# Shaping a nanobody against a LysR-family regulator

How can a nanobody's loops fit a mostly helical surface where greasy side chains lie among polar and charged ones? Burying the former is usually favorable, while the latter need partners to replace the water they lose. That is the problem posed by this site on a LysR-family regulatory helix-turn-helix protein from Acinetobacter bohemicus.

Target sequence, possibly one domain of the protein: MQLNALRYFVMVATTGSFAATAKHFQVPPSSVSRFISGLEQEIGQQLFYRNTRSVRLTEIGENTMSKLGMYLILLISLTSRLQVRVLV

Starting nanobody: EVQLVESGGGLVQPGGSLRLSCAASGRGAIFIFMGWFRQAPGQEREFVALIRLRSGSADYSDSAKGRFTISRDNAKNTVYLQMNSLKPEDTGVYFCAALVFTEEIELYWGQGTQVTVSS

The predicted pose of the binder on its target:
Amino acid sequence: MQLNALRYFVMVATTGSFAATAKHFQVPPSSVSRFISGLEQEIGQQLFYRNTRSVRLTEIGENTMSKLGMYLILLISLTSRLQVRVLV
Amino acid sequence: EVQLVESGGGLVQPGGSLRLSCAASGRGAIFIFMGWFRQAPGQEREFVALIRLRSGSADYSDSAKGRFTISRDNAKNTVYLQMNSLKPEDTGVYFCAALVFTEEIELYWGQGTQVTVSS
């Protein structure tokens, strides 16, 4: 699994745009799509619906974002006395 | 330079209400989640509420469910915590937290706002 695939997933899910994500990371849009597809293949589940006019998360995609939120809550609970930089 | 500025804390009687605000700023920053945590004297900081900014999807602690509502105003980069039916147990410093894309994914905290529920 490539580390950039998770970053691309989170940014697409947050911005709603593959193009905006590609611009943010200064990569071709095809790279964003390819890395996310590779992540989907590794987990055996789709994170975004295909063939839609807008960027839409699947139920698994929504659950993945929710798990990230819960993971942050856990990290914050473990490190509440200190400011934490979460690197992905 | 991401900044989170809390406001709206104060002294209120049991059963009362307060609305906390957290104004977020940061050039080039993309805010993913924002939320509220609180800390009573001598206690660890505890989760209160979290909102995913794009969807508006919210999660609450058991103590907050049914009494507190987190909401967002994306035009103002501000989240709110409406706190109703306040109890003395809700007393503490309330901190805003944000998970943010800058060059990487980072967690930021505000300075906190005091909430005191006392007769």

Every structure and effect on binding described here is computed, not measured. Numbering is sequential along each chain and follows no antibody scheme. Each mutant is built from and compared with the reference, the best design so far.

## 1. F33Y

Q: The starting nanobody has no reliable pose, so its Phe33, in CDR1, has no assignable contacts. What does F33Y do?

A: It is predicted to be neutral and is not kept. The added hydroxyl leaves the pose unresolved.

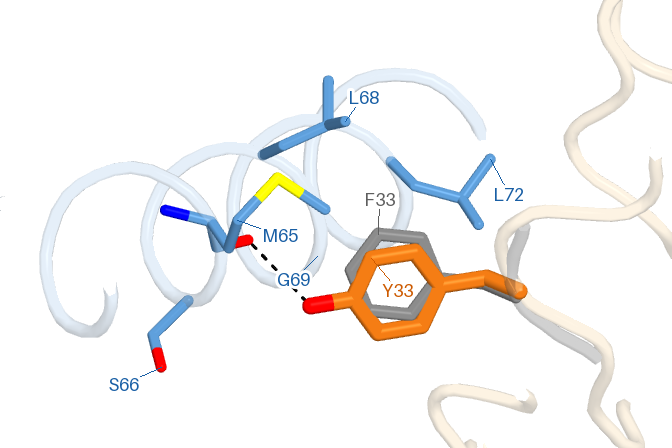
F33Y (old side chain gray, new one orange) with target Met65, Ser66, Leu68, Gly69 and Leu72 in blue. Each close-up shows one of several predicted models, with close polar atoms joined by dashes; the text follows the consensus of the predictions, so the two can differ.

## 2. E104D

Q: The binder's Glu104, in CDR3, likewise has no defined partner. How does E104D fare?

A: Predicted affinity is about the same, and glutamate stays. The shorter acid still yields no dependable pose.

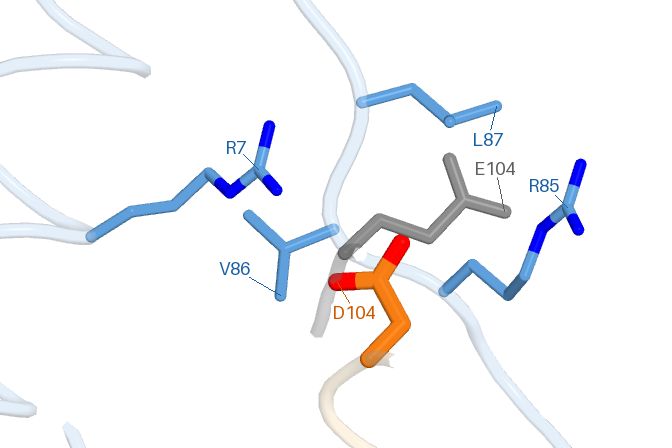
E104D with target Arg7, Arg85, Val86 and Leu87.

## 3. R54F

Q: R54F exchanges a CDR2 arginine, its contacts undetermined, for an aromatic ring. What follows?

A: The mutant scores below the reference and is dropped. Neither design docks convincingly, so contacts cannot explain why.

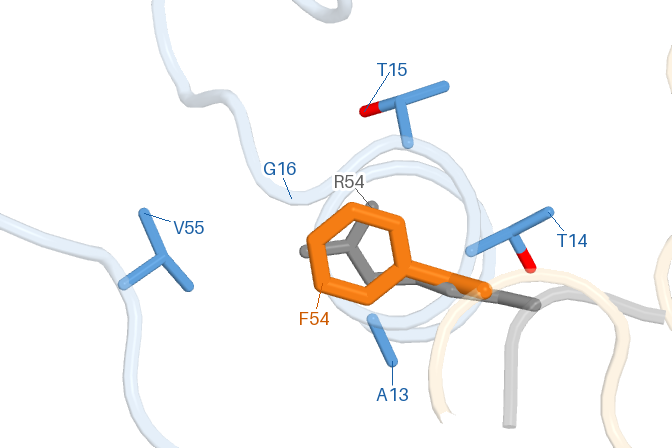
R54F with target Ala13, Thr14, Thr15 and Gly16.

## 4. D59M

Q: The binder's Asp59, in CDR2, also lacks defined contacts. What comes of D59M?

A: Predicted affinity is far higher, and this mutant becomes the reference. A credible pose appears, with the methionine against target Ser66 and Met70. A longer, uncharged side chain probably suits this helix face better than a short carboxylate, which is costly to bury.

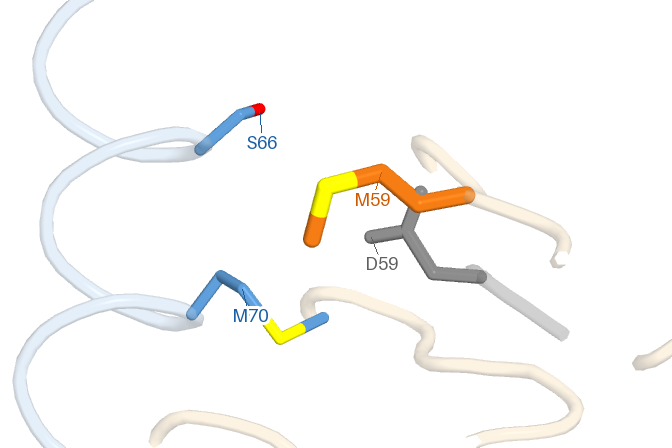
D59M with target Ser66 and Met70.

## 5. I32W

Q: In CDR1, Ile32 rests on target Val10. What is the effect of I32W?

A: It is predicted to be harmful, so isoleucine stays. Tryptophan keeps that contact and adds target Met65, Leu68, Gly69 and Leu72. However, binder Leu99 trades target Leu72 for Gly69, and binder Phe101 leaves target Phe25. The bulky ring may gain its contacts at its neighbors' expense.

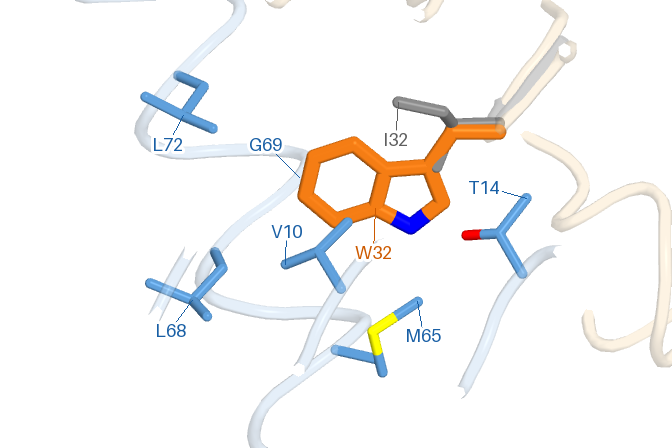
I32W with target Val10, Met65, Leu68, Gly69 and Leu72.

## 6. R52V

Q: Arg52 in CDR2 forms a salt bridge with target Glu62, hydrogen-bonds to the target's Ala13 backbone and lies against its Met65. How does R52V compare?

A: It scores far below the reference and is discarded. No reliable pose remains. Valine lacks arginine's reach, charge and side-chain hydrogen-bond donors, which likely anchor the complex.

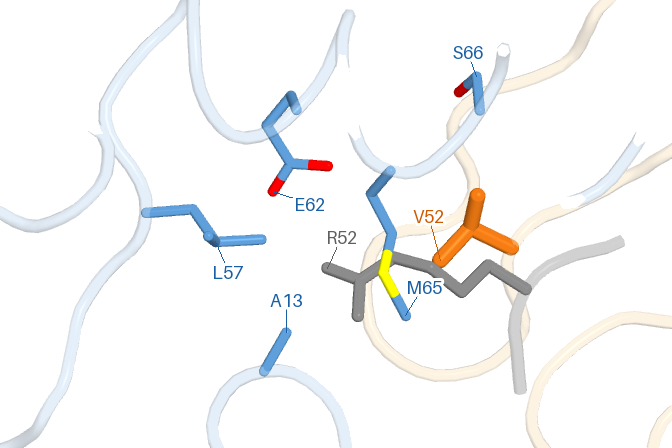
R52V with target Ala13, Glu62 and Met65.

## 7. I105V

Q: Ile105 in CDR3 shares a backbone-to-backbone hydrogen bond with target Val86. Does I105V change anything?

A: Predicted affinity is lower, and isoleucine is retained. Valine makes no lasting contact with the target. Although the lost bond belongs to the backbone, the larger side chain may help position it.

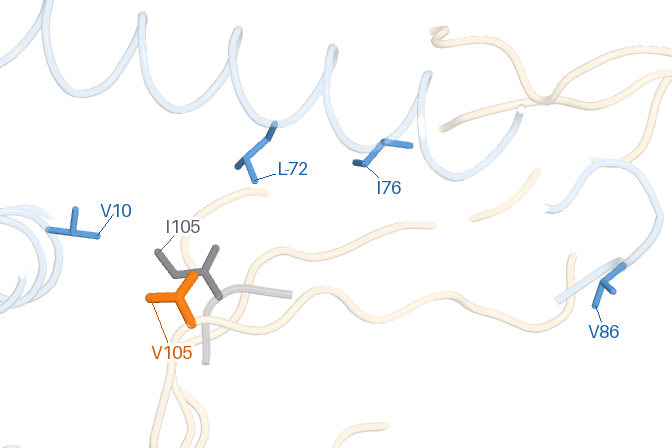
I105V with target Val10, Leu72, Ile76 and Val86.

## 8. F33I

Q: The binder's Phe33 now lies over target Met65 and Gly69. What happens with F33I?

A: The substitution is predicted to be strongly deleterious and is dropped. The pose becomes uncertain. Glycine leaves an open patch on a helix, which a flat ring plausibly covers better than a short, branched side chain.

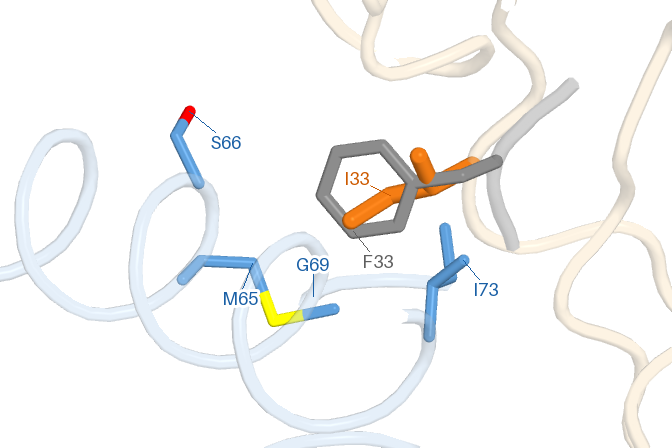
F33I with target Met65, Ser66, Gly69 and Ile73.

## 9. E103R

Q: Glu103 in CDR3 has no persistent target contact. What does reversing its charge with E103R do?

A: The change is predicted to be harmless, but the reference stands. Arginine only grazes target His24, while binder Arg54 loses its packing against target Thr15. Charge here seems to matter little.

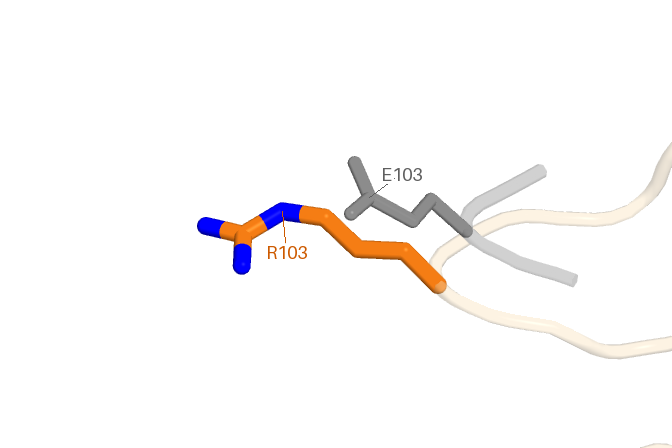
E103R, with no target residue near enough to draw.

## 10. E106L

Q: Glu106 in CDR3 leans on target Arg85. How does E106L fare?

A: It scores below the reference and is set aside. Leucine still meets that arginine, while binder Phe101 exchanges target Val10 for His24. An acid may better complement the positive neighbor, even without a modelled salt bridge.

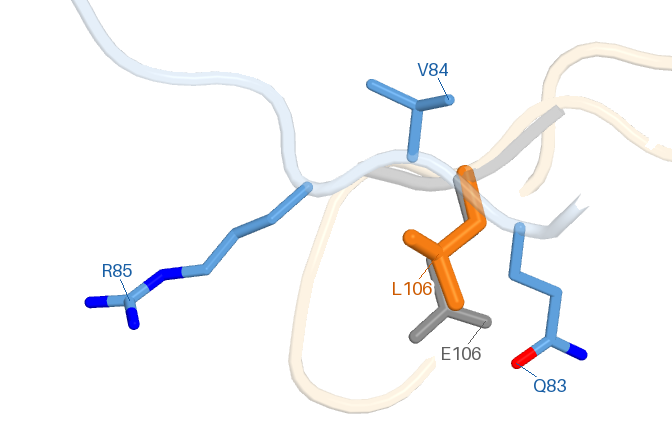
E106L with target Gln83, Val84 and Arg85.

## 11. L50Y

Q: Leu50 in CDR2 sits against target Met70 and Ile73. What does L50Y bring?

A: Predicted affinity falls, so leucine remains. Tyrosine keeps both contacts and hydrogen-bonds to the target's Ser66 backbone, but binder Met59 loses target Met70. Crowding by the ring may outweigh the new bond.

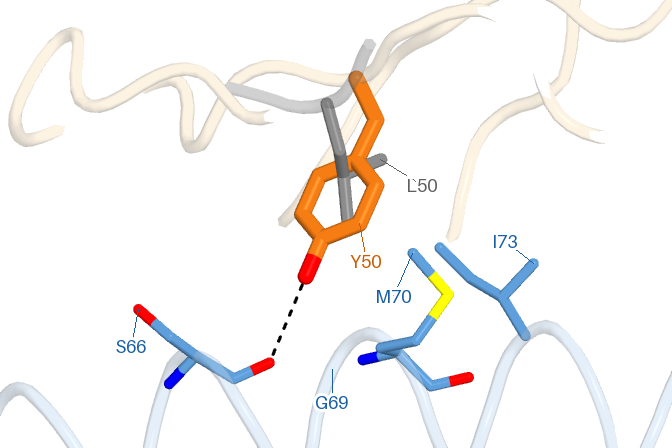
L50Y with target Ser66, Gly69, Met70 and Ile73.

## 12. E103P

Q: The binder's Glu103 still has no steady partner. What is the result of E103P?

A: It is predicted to be beneficial and joins D59M in the reference. The proline's backbone hydrogen-bonds to target His24, although packing is lost between binder Arg54 and target Thr15, and between binder Phe101 and target Phe25. Since arginine here makes little difference, the gain may come from proline restricting the loop's shape more than from removing the acid.

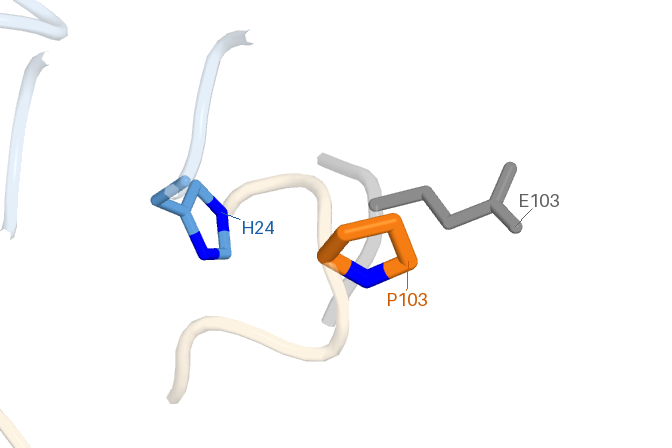
E103P with target His24.

## 13. F31Y

Q: Phe31 in CDR1 just brushes target Thr14. How does F31Y compare?

A: The mutant scores above the reference and replaces it. Tyrosine touches the same threonine just as lightly, so the contacts do not explain the gain. A more polar ring might suit the rim of the interface.

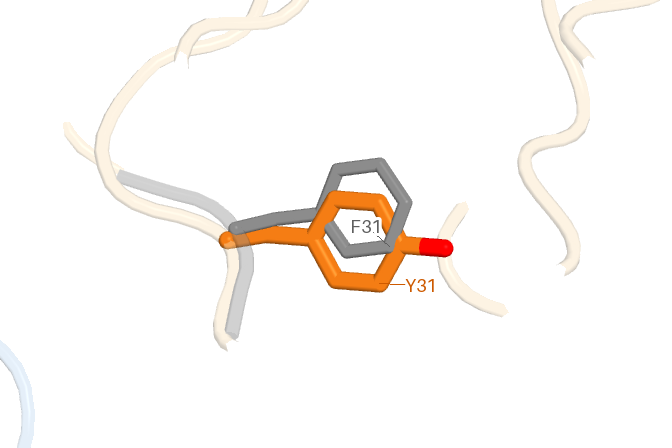
F31Y, with no target residue within drawing range.

## 14. F33Y

Q: With binder Phe33 seated on target Met65 and Gly69, what does F33Y do in this background?

A: It is predicted to be deleterious, and phenylalanine stays. Tyrosine hydrogen-bonds to the target's Met65 backbone and touches its Leu68 and Gly69, but the pose shifts. In the binder's framework, Phe37 moves from target Ile73 to Ile76, and Phe47 from target Met70 to Ile73. Binder Arg52 loses its bond to target Ala13. Accommodating the hydroxyl apparently disturbs the wider fit, a cost that the unposed starting design may have masked.

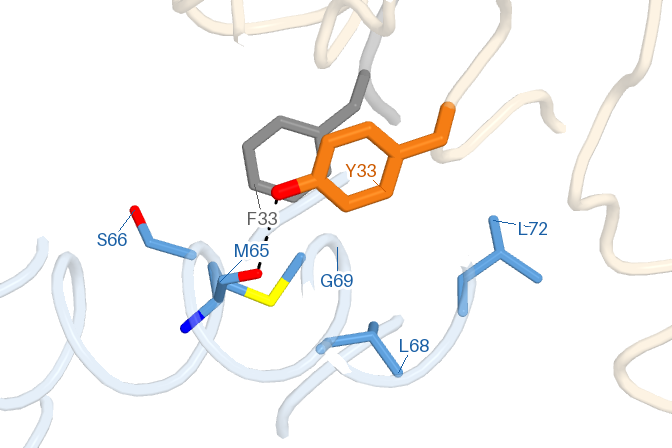
F33Y with target Met65, Leu68 and Gly69.

## 15. M59Q

Q: The binder's Met59 now contacts target Ser66 alone. What follows from M59Q?

A: Predicted affinity hardly changes, and methionine is kept. Glutamine preserves the contact and hydrogen-bonds to that serine's backbone. Binder Leu50 gains target Met70, and binder Ile105 pairs its backbone with that of target Val88. The position seems to need a long, uncharged side chain, not necessarily a hydrophobic one.

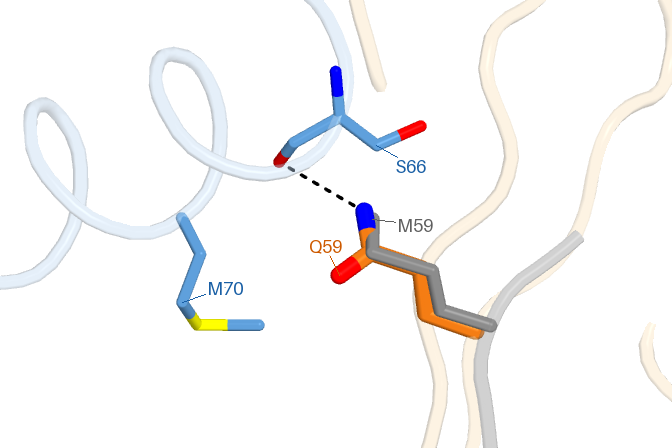
M59Q with target Ser66 and Met70.

## 16. T102D

Q: Thr102 in CDR3 makes no sustained contact with the target. What is the effect of T102D?

A: It is predicted to be helpful and is carried forward. Aspartate has no steady partner either, but binder Phe101 regains target Phe25, while binder Ile105 loses target Val10 and Leu72. The benefit may arise indirectly through loop shape, though these mixed changes leave the cause open.

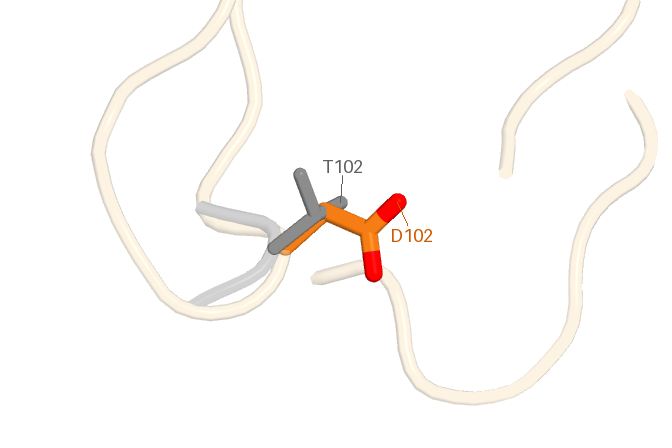
T102D, with no target residue close enough to show.

## 17. R52T

Q: The binder's Arg52 still engages target Ala13, Glu62 and Met65. What happens with R52T?

A: Predicted affinity is far lower, so arginine stays. Threonine merely skims target Ser66. Binder Ser57 picks up a hydrogen bond to target Glu62, while binder Arg54 loses its bond to the target's Thr15 backbone. Like valine, threonine probably lacks the length and charge to tie these parts of the target to CDR2.

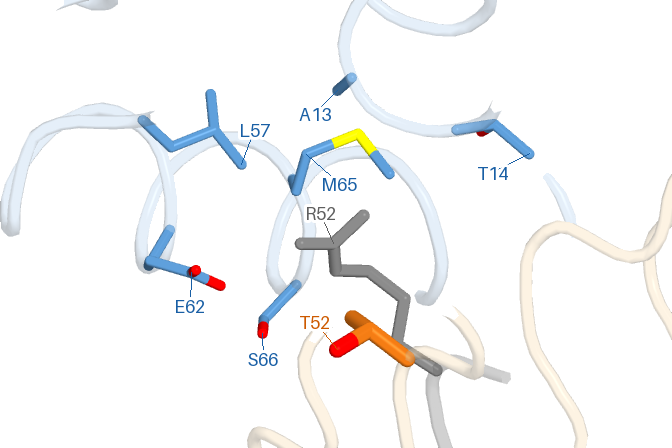
R52T with target Ala13, Glu62, Met65 and Ser66.

## 18. L107I

Q: Leu107 in CDR3 nestles against target Ile73 and Ile76. How does the isomer swap L107I fare?

A: It scores far below the reference and is rejected. Isoleucine keeps target Ile76 but loses Ile73, while binder Met59 regains target Met70. Branching nearer the backbone likely spoils the fit, though the contacts only partly explain so large a drop.

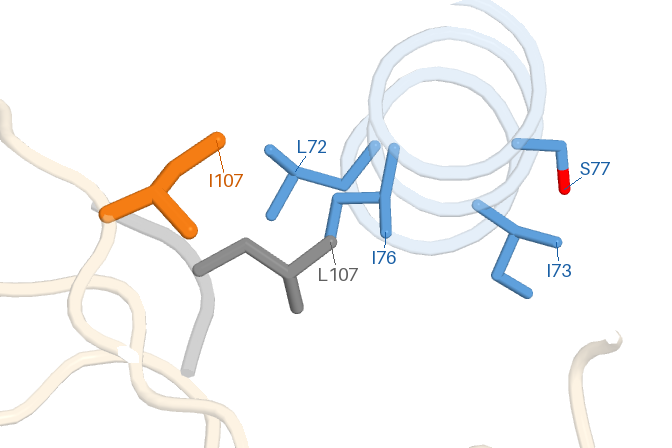
L107I with target Leu72, Ile73, Ile76 and Ser77.

## 19. L50Y

Q: The binder's Leu50 now touches only target Ile73. What does L50Y do here?

A: It is again predicted to be harmful and is not kept. Tyrosine bonds to the target's Ser66 backbone and meets its Met70, but both this position and binder Leu99 lose target Ile73. In both backgrounds, the ring seems to disrupt neighboring packing.

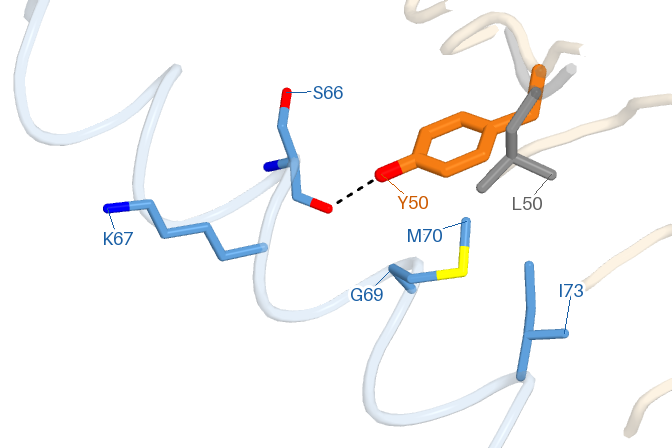
L50Y with target Ser66, Met70 and Ile73.

## The best design

The best design carries F31Y/D59M/T102D/E103P. It scores far above the start and has a confidently modelled interface.

Final sequence: EVQLVESGGGLVQPGGSLRLSCAASGRGAIYIFMGWFRQAPGQEREFVALIRLRSGSAMYSDSAKGRFTISRDNAKNTVYLQMNSLKPEDTGVYFCAALVFDPEIELYWGQGTQVTVSS

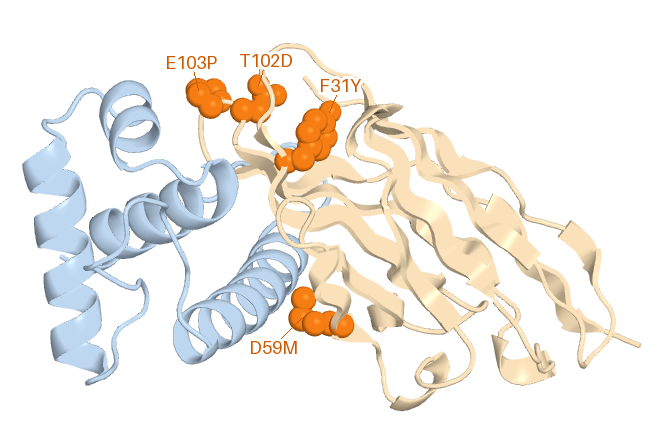
The final complex, with the target pale blue, the binder pale orange and the F31Y/D59M/T102D/E103P side chains as orange spheres.

## What this target wants

The predictions favor a charged anchor beside closely fitted hydrophobic packing. The binder's Arg52 supplies the anchor, reaching target Glu62 and the Ala13 backbone. Binder Phe33 covers target Gly69, while binder Leu50 and Leu107 join Phe37 and Leu99 around target Ile73. Binder position 59 does best with a long, uncharged residue, either methionine or glutamine.

Around this core, the predictions favor the binder's Tyr31, Ile32, Asp102, Pro103, Ile105 and Glu106, some perhaps acting through loop shape. The final model also pairs binder Arg54 with target Thr15, binder Glu104 with target Arg7, and binder Phe101 with target Val10, Met11 and Phe25, though no substitution probes these binder residues in a settled pose.

In the binder, the predictions argue against short uncharged residues at 52, aspartate at 59, large rings at 32 and 50, and even modest changes of shape at 33 and 107. An added contact or hydrogen bond is no guarantee of higher predicted affinity when neighboring residues lose theirs.